An aspartate on one of the target's helices marks this site, with an arginine a turn before it, another aspartate a turn after, and a nonpolar patch alongside. The target is a type II toxin-antitoxin system RelE/ParE family toxin from Sphingosinicellaceae, possibly one domain of it, and the binder is a nanobody. Every structure here is a prediction, and effects on binding are computed from those structures, not measured.

Target sequence: MPRLRLTAATRRDLDAIYDHGFVTFGQATADRYAAMLVATAQSLLAFPLMGPEVPGRNPPLRRFSAESHVIYYRPDADGILVTRVLHARMATRGRV

Starting nanobody: EVQLVESGGGLVQAGGSLRLSCVASGIKFGPGRMAWYRQPPGNERDWVATISYGLTDYADSVKGRFTVSRDNAKNTLYLQMNSLEPEDTATYYCWDRRYQIWGQGTLVTVSS

Co-folded model of the target and the binder:
């Protein structure tokens, strides 16, 4: 069965996103936004090649936009590995 | 006051099962990171399992035997422990990342 996996860096990214949302908009909003990010990542299991490749990365790295963030991931035989979740502003600053 | 209170520990024979509970007061659980740790007698506290954002992760020594879950409606974190071994003997603690708090622990003793 294909499965969603997160790197340690991704788990830290989600914690930071959640904490910011919690402080800025309250728990209900932070809960919904976190759920949306996870659901988006889960949906990529059905179509792991849907996100375009990030140029010049080896092994291939893909990206998929979710609201204000970009999910970076690698498909593999067992599903997908999410390597980072970065704010779109940081993604355009050459983070990837 | 914000508190986590573990319960469900006790004495069990090897091969047995226990279900630990961690109930919170003063906070409301969200989807964020919570974990179970254990401290064997005379040793340091070791990580056991994590739940965050609907995903779970386990220490190699407990994979396939332990299951972490969370019921936010009951404000409760659970650890289902199956096929218990004497090496699982420890005080078990729950931990919440957002508030950086620990429970007081619940003792699990697994006898041969």
């Amino acid at each position: 069965m294909p499965r969603l996996r997160l790197t340690a860096a991704t788990r830290r990214d989600l914690d930071a996103i959640y904490d910011h949302g919690f402080v800025t908009f309250g728990q209900a909003t932070a809960d919904r936004y976190a759920a949306m990010l996870v659901a988006t990542a889960q949906s990529l299991l059905a179509f792991p090649l849907m996100g375009p490749e990030v140029p010049g990365r080896n092994p291939p790295l893909r990206r998929f936009s979710a609201e204000s963030h970009v999910i970076y991931y690698r498909p593999d035989a067992d599903g997908i590995l999410v390597t980072r979740v970065l704010h779109a502003r940081m993604a355009t600053r050459g983070r990837v | 006051e914000v508190q986590l209170v573990e319960s469900g520990g006790g004495l069990v024979q090897a091969g047995g099962s226990l279900r630990l509970s961690c109930v919170a007061s003063g906070i409301k659980f969200g989807p964020g990171r919570m974990a179970w740790y254990r401290q064997p007698p005379g040793n340091e506290r070791d990580w056991v399992a994590t739940i965050s954002y609907g995903l779970t992760d386990y220490a190699d020594s407990v994979k396939g035997r332990f299951t972490v879950s969370r019921d936010n409606a009951k404000n409760t974190l659970y650890l289902q422990m199956n096929s218990l071994e004497p090496e699982d003997t420890a005080t078990y603690y729950c931990w919440d990342r957002r508030y950086q708090i620990w429970g007081q622990g619940t003792l699990v003793t697994v006898s041969s």

Numbering is sequential along each chain, not by an antibody scheme. At the start, the binder's CDR1 lies against target Y18, Q27 and D31, and its R33 pairs with target D15. CDR2 covers the nonpolar patch, while CDR3 reaches target D15, D19 and F22. All replacements are in the binder, and each trial modifies the reference, meaning the best design so far.

The first trial, K28E+D57S+R97K, is predicted to be strongly affinity-reducing. In the reference, K28 makes a backbone hydrogen bond to target Q27, D57 forms a salt bridge with target R11, and R97 bridges target D15 and D19. The variant has no reliable pose, so its contacts are unknown. Disturbed charge pairing is a plausible cause.

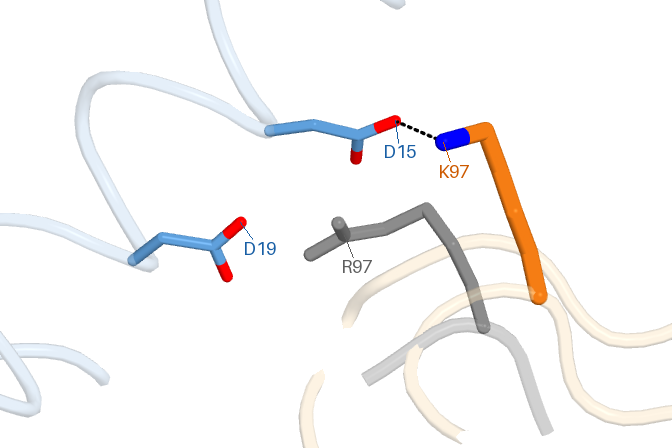
R97K beside target D15 and D19, with the old side chain gray, the new one orange and target residues blue. Throughout, dashed lines are the polar contacts of just the one model drawn; a bond that most other predictions lack is treated as absent in the text.

Under Y53M+R97Y, interaction with the target is predicted to be strongly disfavoured. In CDR2, M53 still packs against target L14, Y18 and A34, but lacks the hydroxyl that bonded to the L14 backbone and D15. Y97 finds no stable partner, and binder R98 loses its salt bridge to target D19. A new hydrogen bond from binder S52 to target D15 apparently cannot compensate.

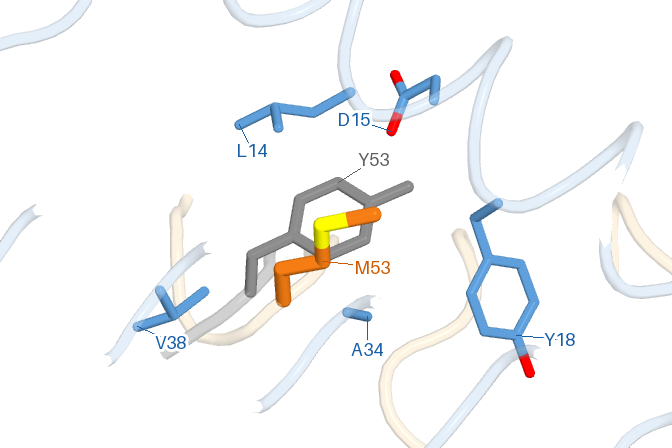
Y53M among target L14, D15, Y18, A34 and V38.

Following G30N+D57G, predicted affinity decreases sharply. G30 in CDR1 only grazes target Y18, Q27 and D31, while D57 in CDR2 pairs with target R11. No dependable complex emerges. Glycine allows unusual backbone angles, so removing one and adding another may disturb both loops.

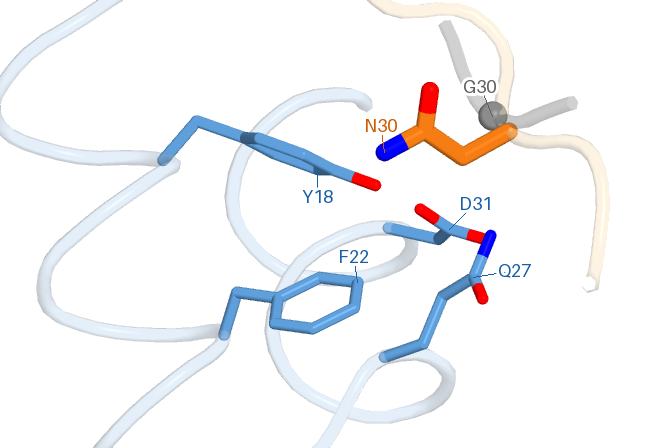
G30N, laid onto the reference pose, near target Y18, F22, Q27 and D31.

The CDR1 mutant K28R+F29W+R33P is computed to be strongly affinity-reducing. K28 and F29 originally sit by target Q27, and R33 forms a salt bridge with target D15. The variant cannot be placed with confidence. Proline removes that positive charge and constrains the backbone, making it a suspect, though the other replacements may contribute.

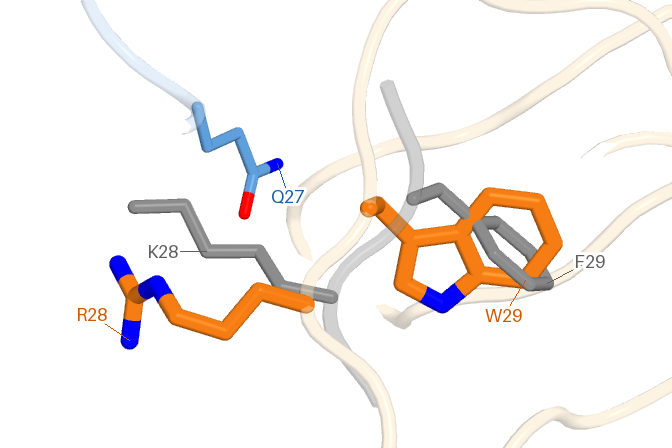
K28R and F29W beside target Q27.

With F29L+Y53F+L55I, the modelled interaction is favoured. F53 gives up the tyrosine's hydrogen bonds but keeps its packing on target L14, Y18 and A34, extending it to D15 and V38. I55 covers target L4 and L6 as leucine did, and L29, like phenylalanine, only brushes target Q27. Broader packing may help, but no single replacement can be credited. This design becomes the reference.

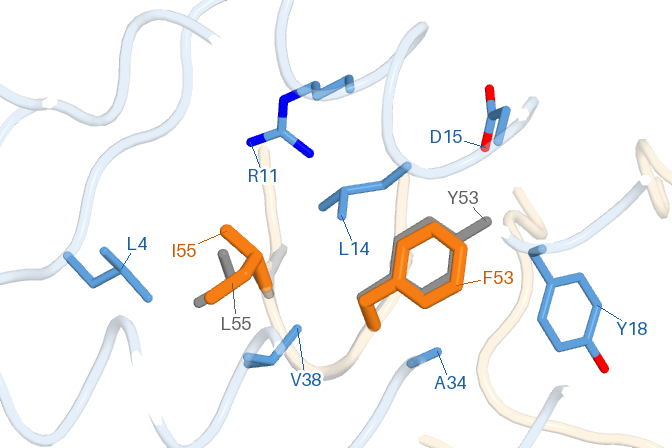
Y53F and L55I with target L4, R11, L14, D15, Y18, A34 and V38.

Predicted affinity falls steeply after F53W+R97H+Y99M. W53 keeps the nonpolar contacts of F53 and donates a hydrogen bond to target D15. In CDR3, however, H97 no longer holds target D15 or D19, and M99 loses a faint touch on target F22. Histidine is shorter than arginine and mostly neutral, so the loss may lie there rather than with tryptophan.

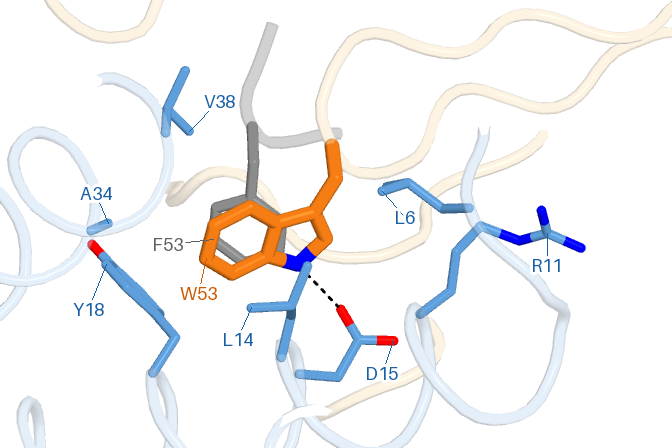
F53W with target L6, R11, L14, D15, Y18, A34 and V38.

L29Q+F53L+R97Q classifies as strongly affinity-reducing in the prediction. L29 contributes little direct contact, but F53 spans the target's nonpolar patch and R97 pairs with its aspartates. Leucine offers less surface and glutamine no charge, although without a trustworthy pose this explanation is only an inference.

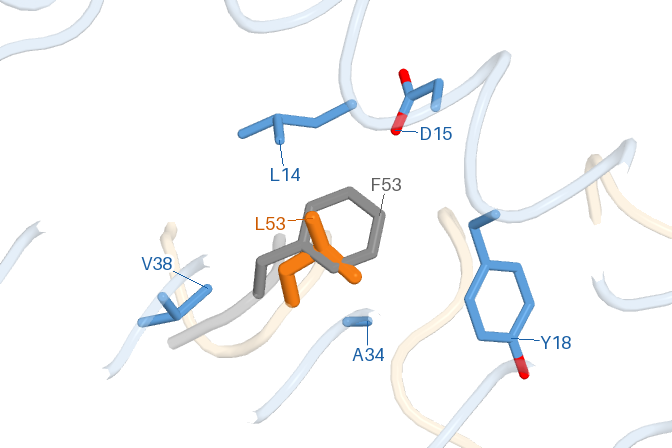
F53L with target L14, D15, Y18, A34 and V38.

Under F53L+I55Q+R97K, binding is expected to be strongly disfavoured. L53 retains only target L14 and A34, and polar Q55 keeps target L6 but leaves L4. K97 reaches target D19 but not D15, while binder R98 loses its own bridge to D19. Lysine thus seems an incomplete substitute for arginine, whose broad guanidinium group can engage neighbouring carboxylates.

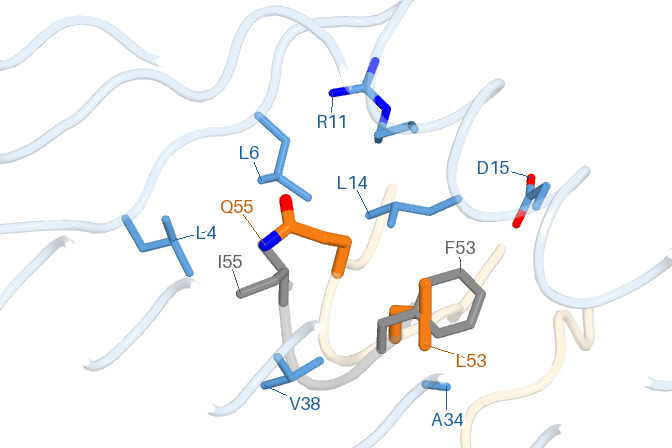
F53L and I55Q with target L4, L6, R11, L14, D15, A34 and V38.

Following K28M+P31M+F53A, predicted affinity decreases. M28 preserves the bond to target Q27, as expected for a backbone contact. M31 trades proline's packing on target Y18 for A35, stays against target D31 and adds a backbone hydrogen bond to it. A53 merely skims target A34 and V38, and binder R98 loses its bridge to target D19. Vacating the nonpolar patch probably outweighs the CDR1 gains.

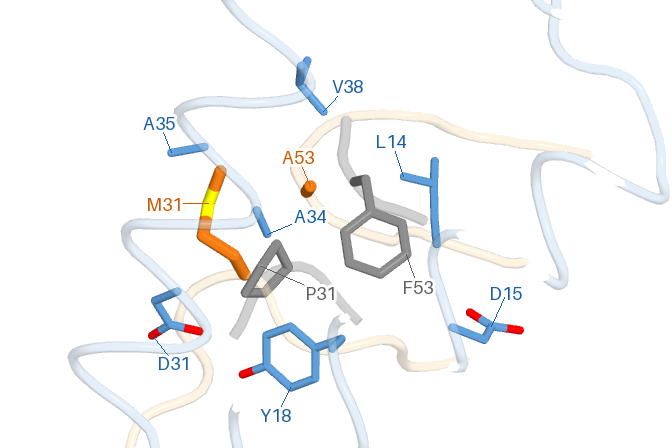
P31M and F53A with target L14, D15, Y18, D31, A34, A35 and V38.

The mutant P31V+D57F is predicted to be affinity-enhancing. Binder V31 keeps proline's packing on target Y18 and D31 and adds a backbone hydrogen bond to D31; unlike proline, valine has an amide hydrogen to donate. D57 has only marginal contact with target R11 in this reference, whereas F57 packs against it. Binder I55 shifts from target L4 to V38. Either replacement could help, and both enter the reference.

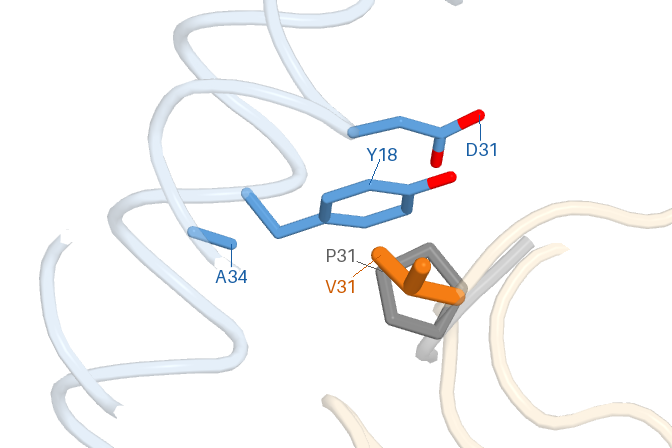
P31V beside target Y18, D31 and A34.

With G30K+F53L+Y99N, the computed interaction is strongly disfavoured. In the reference, G30 lies lightly against target Q27 and D31, Y99 brushes target F22, and F53 packs on target L14, D15, Y18 and A34. No credible pose results. Losing the ring or the glycine could each be responsible.

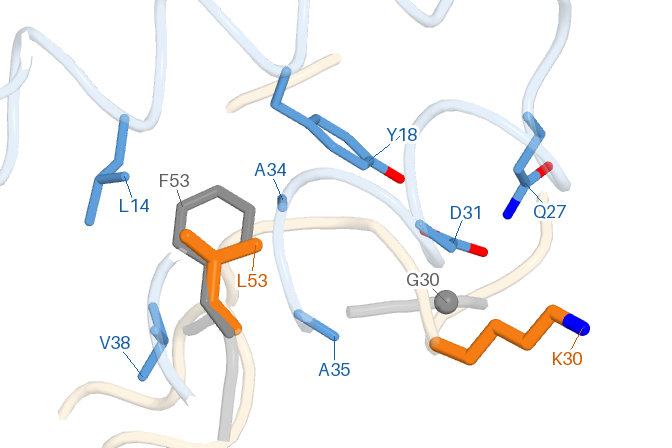
F53L and G30K, laid onto the reference pose, near target L14, Y18, Q27, D31, A34, A35 and V38.

After V31R+F53G+R97A, predicted affinity drops sharply. These replacements put a long, charged side chain where valine meets target Y18 and D31, strip the ring from the nonpolar patch, and remove a partner of target D15 and D19. With every CDR altered and the pose uncertain, the effects cannot be separated.

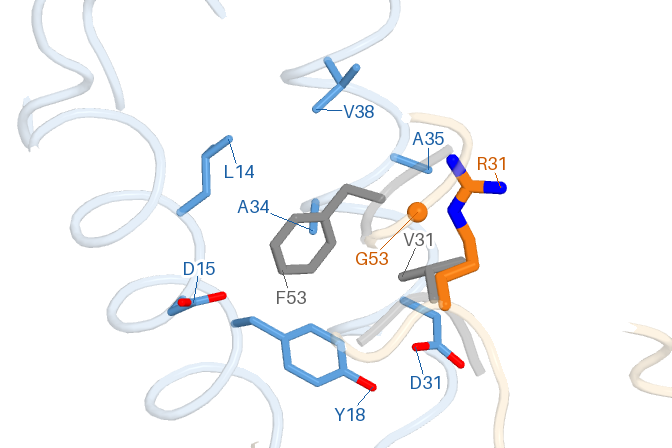
V31R and F53G, laid onto the reference pose, near target L14, D15, Y18, D31, A34, A35 and V38.

K28T+R33P+F53K is modelled as strongly affinity-reducing. Threonine could in principle keep the backbone bond to target Q27. Proline, though, removes the R33 salt bridge to target D15 along with an unfavourable approach to target R11, and lysine brings charge to the patch around target L14 and A34. These are likely liabilities, but no reliable pose is available to confirm them.

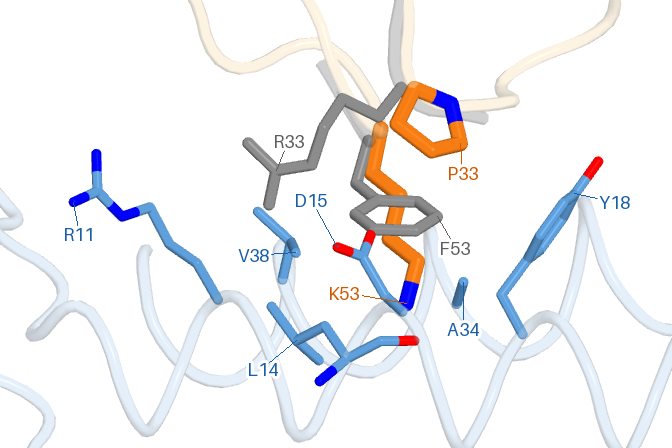
F53K and R33P, laid onto the reference pose, near target R11, L14, D15, Y18, A34 and V38.

Under F53Y+I55L+F57D, interaction is predicted to be favoured. Y53 keeps the ring's packing, adds target V38 and hydrogen-bonds to target D15. L55 holds target L6 and V38 and regains L4. D57 only grazes target R11, so the phenylalanine packing there appears dispensable. Fuller coverage by CDR2 may explain the gain. This becomes the reference, with all three positions back at their starting residues.

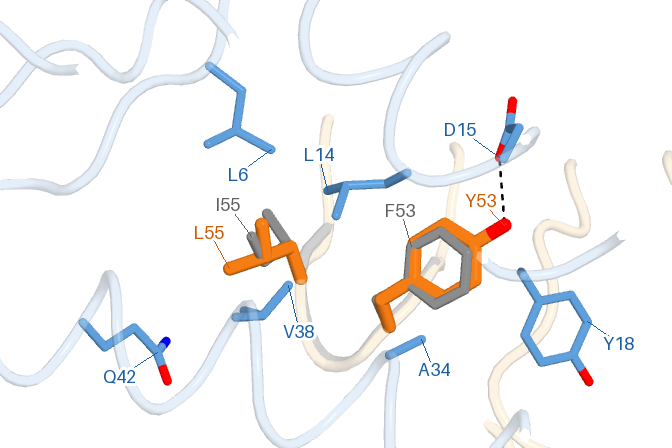
F53Y and I55L with target L6, L14, D15, Y18, A34, V38 and Q42.

Following K28R+G30A+R97Y, predicted affinity decreases greatly. The reference has K28 bonded through its backbone to target Q27, G30 close by, and R97 paired with target D15 and D19. The variant lacks a dependable pose. Tyrosine cannot supply the lost charge, and even alanine may restrict the CDR1 backbone.

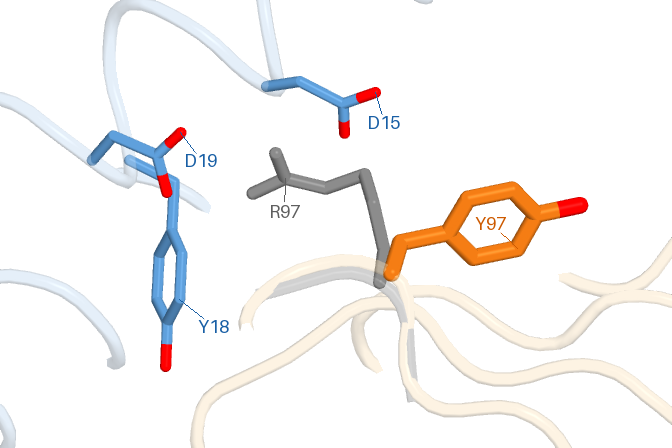
R97Y, laid onto the reference pose, near target D15, Y18 and D19.

V31I+L55I+R97G is predicted to be affinity-reducing. Binder I31 keeps valine's hydrogen bond and packing with target D31 and extends to target A34 and A35. I55 loses target L4, and G97 makes no lasting contact with the target's aspartates. The missing salt bridges probably matter, though the contacts do not explain why this loss is milder than in other trials replacing R97.

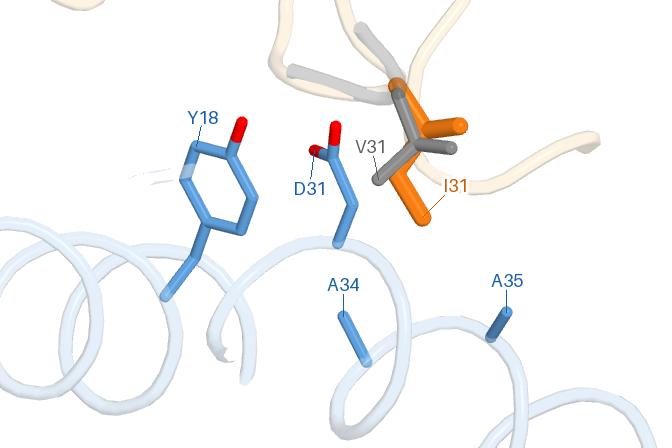
V31I beside target Y18, D31, A34 and A35.

The overall best design is the reference produced by F53Y+I55L+F57D. It has a confidently modelled interface and is predicted to bind far better than the start, from which it differs only by F29L+P31V. The new backbone hydrogen bond at binder position 31 is the clearer explanation, but neither replacement is tested alone.

Final nanobody: EVQLVESGGGLVQAGGSLRLSCVASGIKLGVGRMAWYRQPPGNERDWVATISYGLTDYADSVKGRFTVSRDNAKNTLYLQMNSLEPEDTATYYCWDRRYQIWGQGTLVTVSS

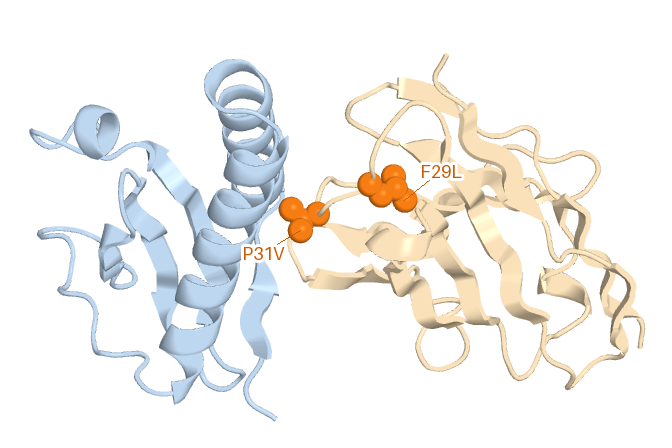
The whole final complex, with the target pale blue, the binder pale orange and side chains that differ from the start as orange spheres.

For this target, the predictions favour arginines facing the acidic helix: binder R33 at target D15, R97 across D15 and D19, and R98 at D19 and F22. Every trial replacing R33 or R97 fares worse, though always with other replacements present. Binder position 53 suits tyrosine or phenylalanine over target L14, Y18, A34 and V38, with tyrosine also bonding to D15. Position 55 suits leucine or isoleucine against target L6 and its nonpolar neighbours. In CDR1, the models favour backbone hydrogen bonds from position 28 to target Q27 and from a compact nonpolar residue at 31 to target D31. Position 57 accepts aspartate or phenylalanine. With the same caution about combined replacements, the predictions argue against replacing G30, proline at 33, nonaromatic side chains at 53, a polar one at 55, and anything but arginine at 97.